# An antibody Fv against a Citrobacter NleG effector

The target is an NleG family type III secretion effector from Citrobacter braakii, possibly a single domain of the full protein.

Target sequence: MICGIYSSAVAASPLERIQNRIDAYSFSVEKAGFPATEEHLTCPITFEVPKIGIFARTSLQSDICCLYDAAALKYLVGQRLAHPLSQEKITISHILHPEQCHFNYEKGHFMISIK

Starting Fv: VH: EVQLVQSGAEVKKPGASVKVSCKASGYSITRGAMYWVRQAPGQGLEWIGEIWPVYDLINFNEKFKSRATLTVDTSTSTAYLELSSLRSEDTAVYYCARRGKDDYWGQGTLVTVSS VL: DIQMTQSPSSLSASVGDRVTITCKASQNVGFLLAWFQQKPGKAPKGLIRSASKLLSGVPSRFSGSGSGTDFTLTISSLQPEDFATYYCQQYYSKPWTFGQGTKVEIK

Modelled complex:
């Protein structure tokens, strides 16, 4: 269906806002140089190390986050599919800026840095 | 080299439980997910669920959620599927599997449920 | 749940034939579609991931294509070891789901 997309100045829908945040916070995984192994950089959706990555919380109640392929996560949002790990509804609050995240060597996963 | 070695075949009566083991070698079992698939005789493949030890997350196909339990014992590098309240339609070969750079599968465990 | 439907359910072919198997998803799964080969009494073996990426050690006569809802596995020149059942599997949404399988038999 072709809808308001062809109308200029249409405000972004809730799903579009999440996707826009994914685009805004996505980054080149290679250039970011996180001190983590390939296994820790592997997207749990695609099972590949993403070229363009995005961090998201595993749950809104958790400090744990994971690196995802940005395109794959956008497809889940666009299709209104559940969060790939926690199965909860994906919200804008799940999507994190890379500066909010660090790799915890003792736990073997990424975590949110509290400011 | 990644290897997944499963426990031997089992014969059970309806209403019983079965616990299938899957011993992993060649990688740390806490990294990534272990998932379980079954195949009834002459039938296709059915995903049962997955366990992500590093994230403390377990997801089930809703069909199995009330009867299935997934655990991992990191000290023995062994994953377990327990299925309770067995029925004749639970007769199948049960596989553990890991998706990484390649797909790795256990050899399968035949569980036969008959009165 | 995303249903995966394969066509055909079975086929007969000769060594050297070009074989095409299709897989249709009930919803958009992007490129997150895998193909597996399974021989009697054996575990499935991964062939293709991400719709078109051959896994390690898989012969180049196997290829995959498609995105979204429509996917194809092609064997360009069938060999004796290729007589097996083939499954597609989406891994974009949980539960992961498989097609019903396509049995490739010798003619």
């Amino acid at each position: 269906m072709i809808c308001g997309i062809y109308s200029s100045a249409v405000a972004a829908s809730p799903l579009e806002r999440i996707q826009n945040r994914i685009d805004a916070y996505s980054f080149s995984v290679e250039k970011a140089g996180f001190p983590a192994t390939e296994e820790h950089l592997t997207c749990p959706i695609t099972f590949e190390v993403p070229k363009i990555g995005i961090f998201a919380r595993t749950s809104l109640q958790s400090d744990i986050c994971c690196l995802y392929d940005a395109a794959a996560l956008k497809y889940l949002v666009g299709q209104r599919l559940a969060h790939p790990l926690s199965q909860e509804k994906i919200t804008i609050s799940h999507i994190l800026h890379p500066e909010q995240c660090h790799f915890n060597y003792e736990k073997g996963h990424f975590m949110i840095s509290i400011k | 080299e990644v290897q997944l070695v499963q426990s031997g075949a089992e014969v059970k009566k309806p209403g019983a439980s079965v616990k299938v083991s899957c011993k992993a070698s060649g990688y740390s079992i806490t990294r990534g997910a272990m998932y379980w698939v079954r195949q009834a005789p002459g039938q296709g493949l059915e995903w049962i669920g997955e366990i992500w030890p590093v994230y403390d997350l377990i997801n089930f196909n809703e069909k199995f959620k009330s009867r299935a339990t997934l655990t991992v014992d990191t000290s023995t590098s062994t994953a377990y599927l327990e299925l309770s309240s067995l029925r004749s339609e639970d007769t199948a070969v049960y596989y553990c599997a890991r998706r990484g750079k390649d797909d790795y599968w256990g050899q399968g465990t035949l569980v036969t449920v008959s009165s | 749940d995303i249903q995966m439907t394969q066509s055909p359910s079975s086929l007969s072919a000769s060594v050297g034939d070009r074989v095409t198997i299709t897989c249709k998803a009930s919803q958009n799964v992007g490129f997150l579609l895998a193909w597996f080969q399974q021989k009697p009494g054996k575990a499935p073996k991964g062939l293709i991931r991400s719709a078109s990426k051959l896994l390690s050690g898989v012969p180049s006569r196997f290829s995959g294509s498609g995105s979204g809802t429509d996917f194809t596995l092609t064997i360009s020149s069938l060999q004796p070891e290729d007589f097996a059942t083939y499954y597609c599997q989406q891994y974009y949404s949980k539960p992961w789901t498989f097609g019903q399988g396509t049995k490739v038999e010798i003619k």

The site spans an acidic helical stretch (E38, E39, H40), a loop running from P44 through F47 to E48, and a helix bearing Y75 and Q79 that leads into the L81 to Q87 loop. I64, C66 and H109 form another patch.

Binder residues carry H: for the heavy chain or L: for the light chain, numbered sequentially along each. Unprefixed residues belong to the target. Each round is compared with the parent sequence, the best design up to that point. Every structure and outcome here is computed, and none is measured.

## Round 1: L:G30→S and L:K94→L

L:G30 in CDR-L1 grazes Y75. L:K94 in CDR-L3 hydrogen-bonds to the P84 backbone and rests against Q87. The variant's predicted affinity is similar to the parent's, so the starting Fv stays.

The serine finds no lasting contact, and the leucine keeps Q87 but gives up the hydrogen bond. That bond appears dispensable here.

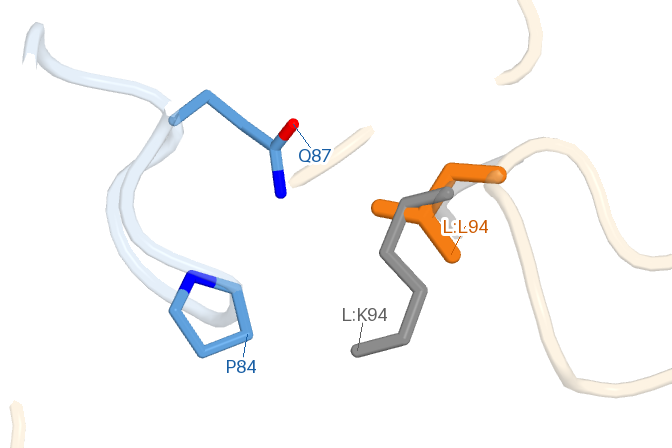
L:K94→L beside P84 and Q87, with the old side chain gray, the new one orange and target residues blue. Each close-up shows one of several predicted models, with close polar atoms joined by dashes; the text counts only contacts that most of the models share.

## Round 2: L:S93→I

L:S93 in CDR-L3 only brushes L81. Modelled binding after the swap is essentially unchanged, and the parent stays.

The isoleucine lies against R80, but L:Y92 leaves L81, H:Y55 leaves H109, and L:K94 loses its bond to P84. The gain and the losses may cancel.

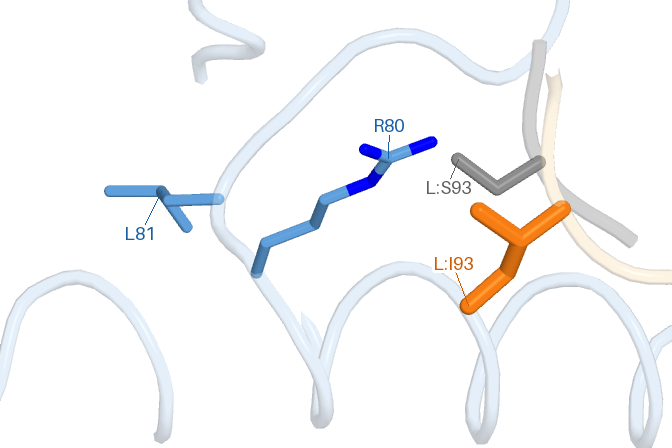
L:S93→I with R80 and L81.

## Round 3: H:N59→Q and L:L32→Y

H:N59 in CDR-H2 hydrogen-bonds to the L85 backbone and contacts Q87. L:L32 in CDR-L1 sits against I45 and T46. With these swaps, predicted affinity falls sharply, and both are dropped.

The complex has no reliable modelled arrangement, so no new contacts can be read. Both side chains grow where the old ones already meet the target. Crowding is plausible, but either swap could be responsible.

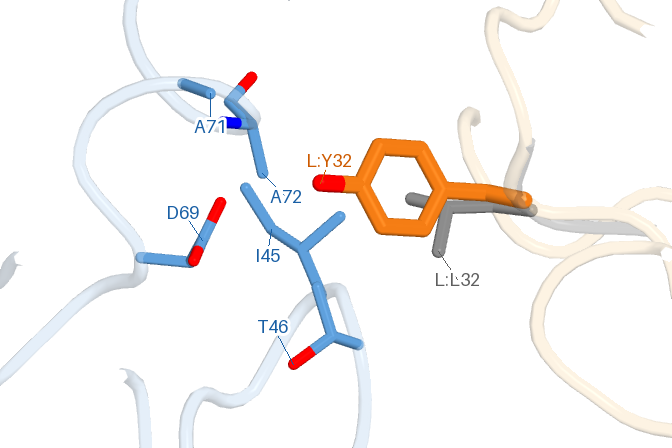
L:L32→Y with I45, T46, D69, A71 and A72.

## Round 4: H:Y55→F and L:K94→R

H:Y55 in CDR-H2 spreads over T58, I64, C66, L85 and H109, while L:K94 holds P84 and Q87. The variant has about the same computed affinity as the parent, which is retained.

The phenylalanine keeps only I64 and C66, and the arginine skims P84, L85 and Q87. H:W52 gains F47, and H:N59 loses its bond to L85. Neither the tyrosine hydroxyl nor that bond seems essential.

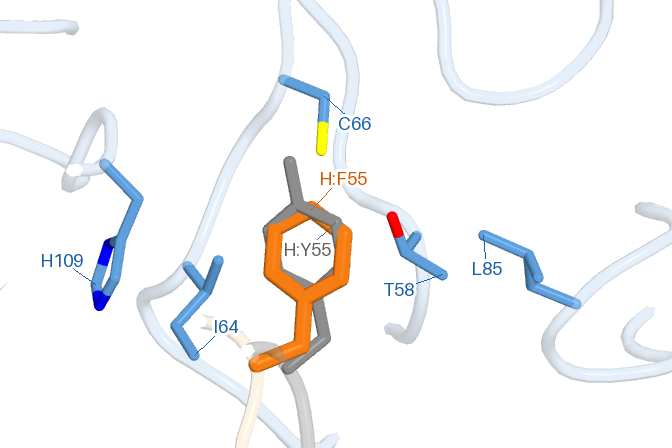
H:Y55→F with T58, I64, C66, L85 and H109.

## Round 5: H:N59→I and L:K94→V

The old side chains hydrogen-bond to the backbone of one loop, H:N59 at L85 and L:K94 at P84, and both contact Q87. Predicted binding after these swaps is reduced, and neither is kept.

The isoleucine leans on L85 and the valine hardly reaches Q87. H:W52 gains F47, but H:R31 loses its salt bridge to E39. Nonpolar side chains cannot hydrogen-bond to the loop, and removing both polar groups together may cost more than the contact losses tolerated earlier.

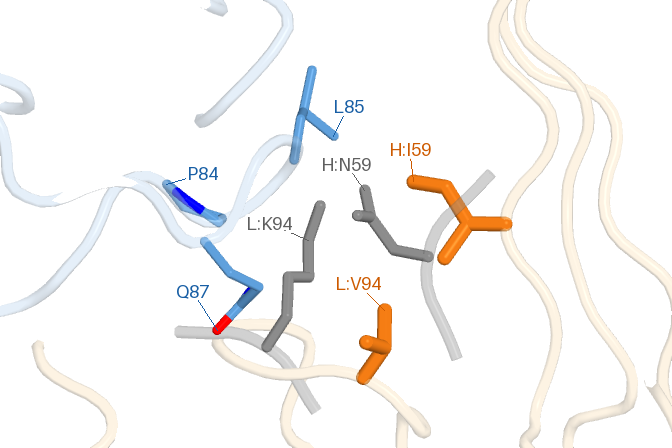
H:N59→I and L:K94→V with P84, L85 and Q87.

## Round 6: L:Q27→F

L:Q27 in CDR-L1 has no persistent contact with the target. With phenylalanine, expected affinity stays about where it was, as does the parent.

The ring reaches Q79. Laying it on a polar residue at the rim probably buries too little nonpolar surface to matter.

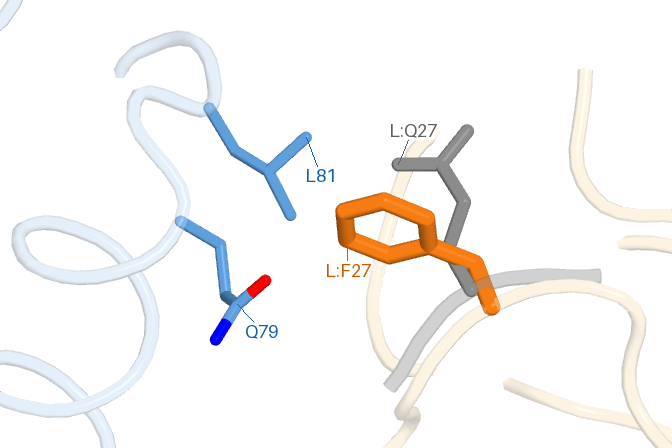
L:Q27→F with Q79 and L81.

## Round 7: L:Y91→L and L:S93→E

In CDR-L3, L:Y91 rests on T46 and F47, and L:S93 is just within reach of L81. The variant's predicted affinity is lower than the parent's, and it is discarded.

The leucine loses hold of the target, while the glutamate forms a salt bridge with R80. The L:G30 backbone bonds to Y75 and L:L32 trades T46 for L76, but H:Y55 leaves H109 and L:Y92 leaves L81. The new charge pair probably cannot repay the lost packing, although the swaps are not tested separately.

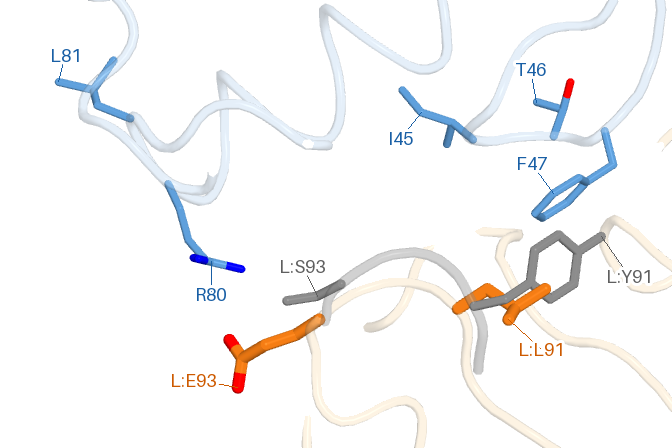
L:Y91→L and L:S93→E with I45, T46, F47, R80 and L81.

## Round 8: L:L32→T and L:R49→S

L:L32 contacts I45 and T46, and the framework residue L:R49 lightly touches T46, F47 and E48. Computed binding after the swaps is reduced, so the parent stands.

The threonine only grazes I45 and the serine T46, and the Fv shifts. L:N28 gains L81, L:F31 gains I45 and H:R31 bonds to the G108 backbone, but CDR-H2 loses contacts with L85 and H109. Small polar side chains may leave the I45 to E48 loop poorly supported.

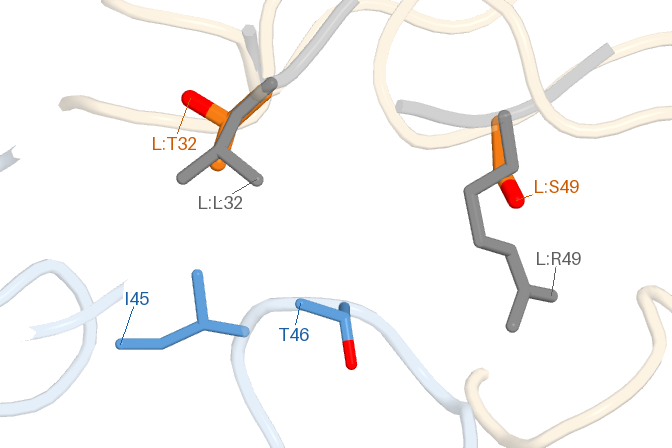
L:L32→T and L:R49→S with I45 and T46, the old binder laid onto the new pose.

## Round 9: H:Y55→L

H:Y55 covers T58, I64, C66, L85 and H109. With leucine there, predicted affinity rises, and this variant becomes the parent sequence.

The leucine makes only light contact with I64, C66 and L85, and the Fv moves. L:F31 settles on I45 and Y75, and L:N28 on L81, while L:L32 leaves T46 and L:Y92 leaves Y75 and L76. Since the variant carrying phenylalanine was neutral, the benefit may come from removing the bulky ring, which would let the Fv seat differently.

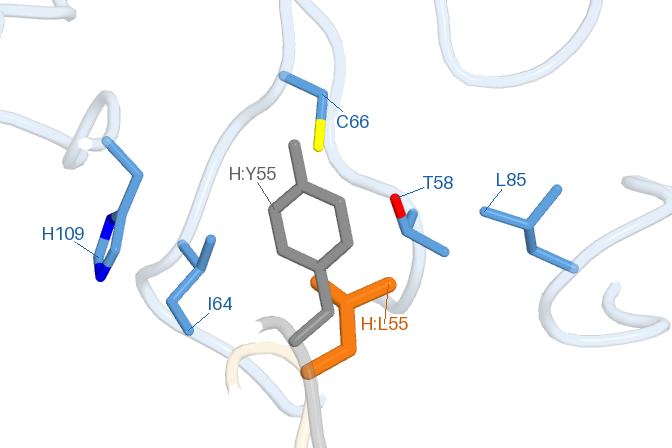
H:Y55→L with T58, I64, C66, L85 and H109.

## Round 10: H:R99→E

H:R99 in CDR-H3 lies against F47. The variant has lower modelled affinity than the new parent, so arginine stays.

The glutamate still contacts F47, so contacts alone do not explain the drop. Charge could: a cation suits an aromatic face better than a carboxylate does, and this side of the target carries E38 and E48.

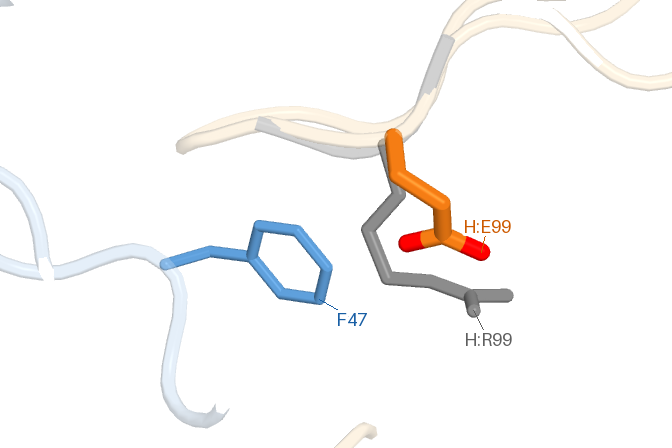
H:R99→E with F47.

## Round 11: H:G32→Y and L:L32→I

H:G32 in CDR-H1 makes no stable contact, and L:L32 now rests on P84. Predicted binding after these swaps is improved, and both join H:Y55→L in the parent sequence.

The tyrosine brushes E39 and the isoleucine stays on P84. L:Y92 also gains P84, and the L:K94 backbone bonds to Q87. The Fv seems to fit the P84 to Q87 loop more closely, but the credit cannot be divided between the swaps.

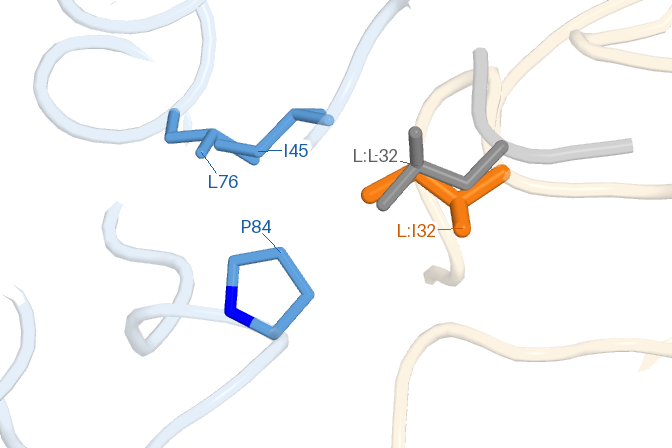
L:L32→I with I45, L76 and P84.

## Round 12: H:R31→K and H:L57→S

H:R31 in CDR-H1 lies on H40 and hydrogen-bonds to the G108 backbone. H:L57 in CDR-H2 meets L85. With these swaps, expected affinity falls, and both are rejected.

The lysine contacts E39 and H40 without the G108 bond, and the serine leaves L85. L:Y92 also loses P84, and L:K94 loses its P84 bond and its packing on Q87. Charge is conserved, so the likelier costs are arginine's hydrogen bonding, leucine's nonpolar surface, or both.

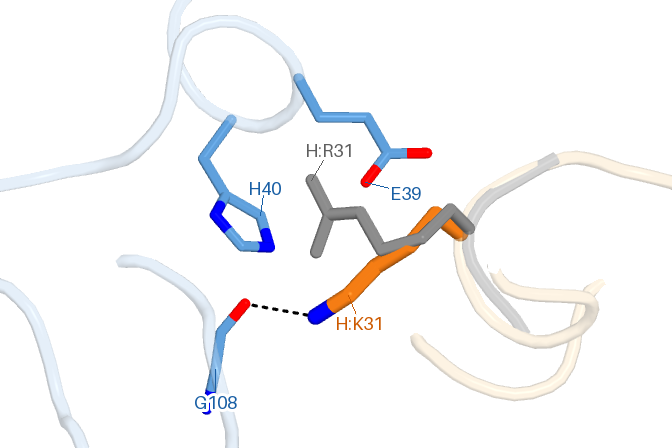
H:R31→K with E39, H40 and G108.

## Round 13: H:K101→R

H:K101 in CDR-H3 now has only glancing contact with E38, F47 and E48. The variant's predicted affinity is similar to the parent's, and lysine stays.

The arginine forms a salt bridge with E38. The pairing may gain little more than it costs to pull water away from both charges.

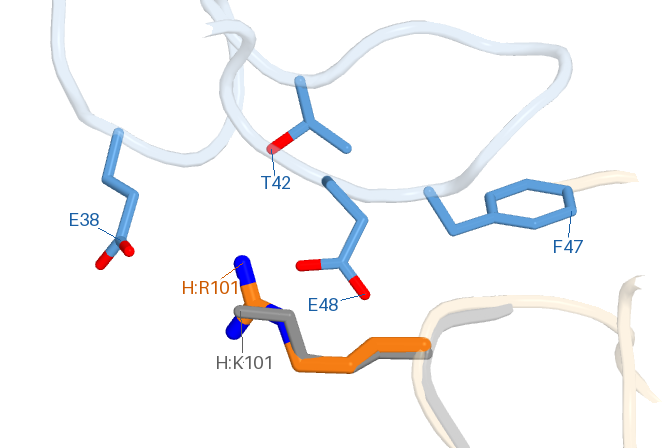
H:K101→R with E38, T42, F47 and E48.

## Round 14: H:T30→S

H:T30 in CDR-H1 does not engage the target. Computed binding after the swap is about the same, and the parent is kept.

The serine is equally uninvolved, so the lost methyl group probably has no role at the interface.

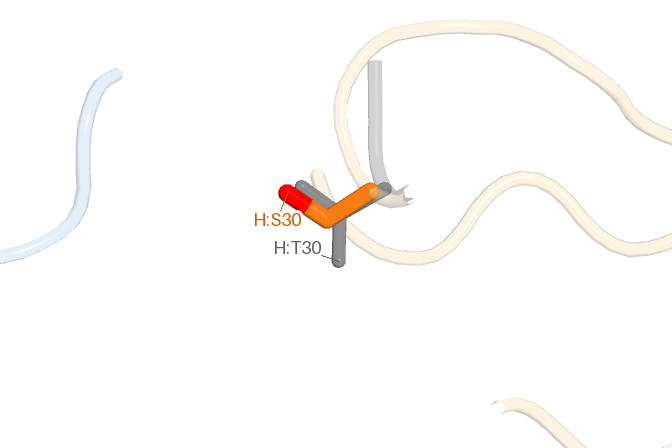
H:T30→S, with no target residue close enough to draw.

## Round 15: H:D56→N

H:D56 in CDR-H2 just skims I64. With asparagine, predicted affinity holds roughly level, and the swap is not adopted.

The new side chain has no lasting contact. The negative charge here appears to matter little.

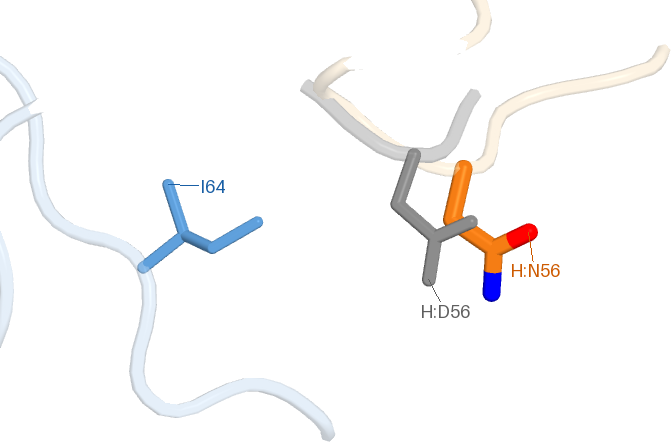
H:D56→N with I64.

## The resulting design

The best design comes from round 11 and carries H:Y55→L, H:G32→Y and L:L32→I. Its predicted binding is far better than the starting Fv's, and its interface is modelled with confidence.

Final Fv: VH: EVQLVQSGAEVKKPGASVKVSCKASGYSITRYAMYWVRQAPGQGLEWIGEIWPVLDLINFNEKFKSRATLTVDTSTSTAYLELSSLRSEDTAVYYCARRGKDDYWGQGTLVTVSS VL: DIQMTQSPSSLSASVGDRVTITCKASQNVGFILAWFQQKPGKAPKGLIRSASKLLSGVPSRFSGSGSGTDFTLTISSLQPEDFATYYCQQYYSKPWTFGQGTKVEIK

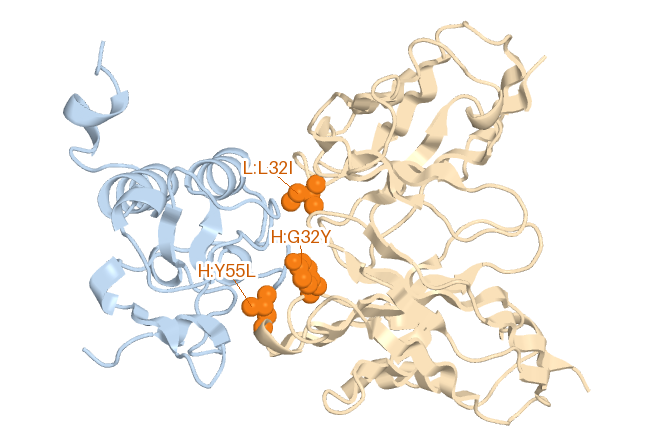
The whole final complex, with the target pale blue, the binder pale orange and the side chains that differ from the start as orange spheres.

## What this target wants

The predictions favor a close fit to the L81 to Q87 loop, combining nonpolar packing with hydrogen bonds. L:I32 and L:Y92 cover P84, and H:W52 and H:L57 cover L85. L:Y92, L:S93 and L:K94 bond to the loop's backbone or to Q87, while L:N28 meets L81 and bonds to Q79.

Around F47, the models favor aromatic and positive side chains. H:W52, H:R99 and L:R49 all contact the ring, and L:R49 also pairs with E48. The ring of L:F31 lies across I45, A72 and Y75. H:R31 holds H40 and the G108 backbone, and H:V54 meets H109.

Among single swaps, the predictions favor leucine over tyrosine at H:55 and disfavor glutamate at H:99. Paired swaps suggest, less firmly, keeping L:32 aliphatic and medium-sized, preserving H:R31, H:L57, H:N59, L:R49 and L:Y91, and not making H:59 and L:94 nonpolar together. Added contacts with Q79, R80 or E38 bring no predicted gain by themselves, so the seating of the whole Fv appears to count for more than any extra touch.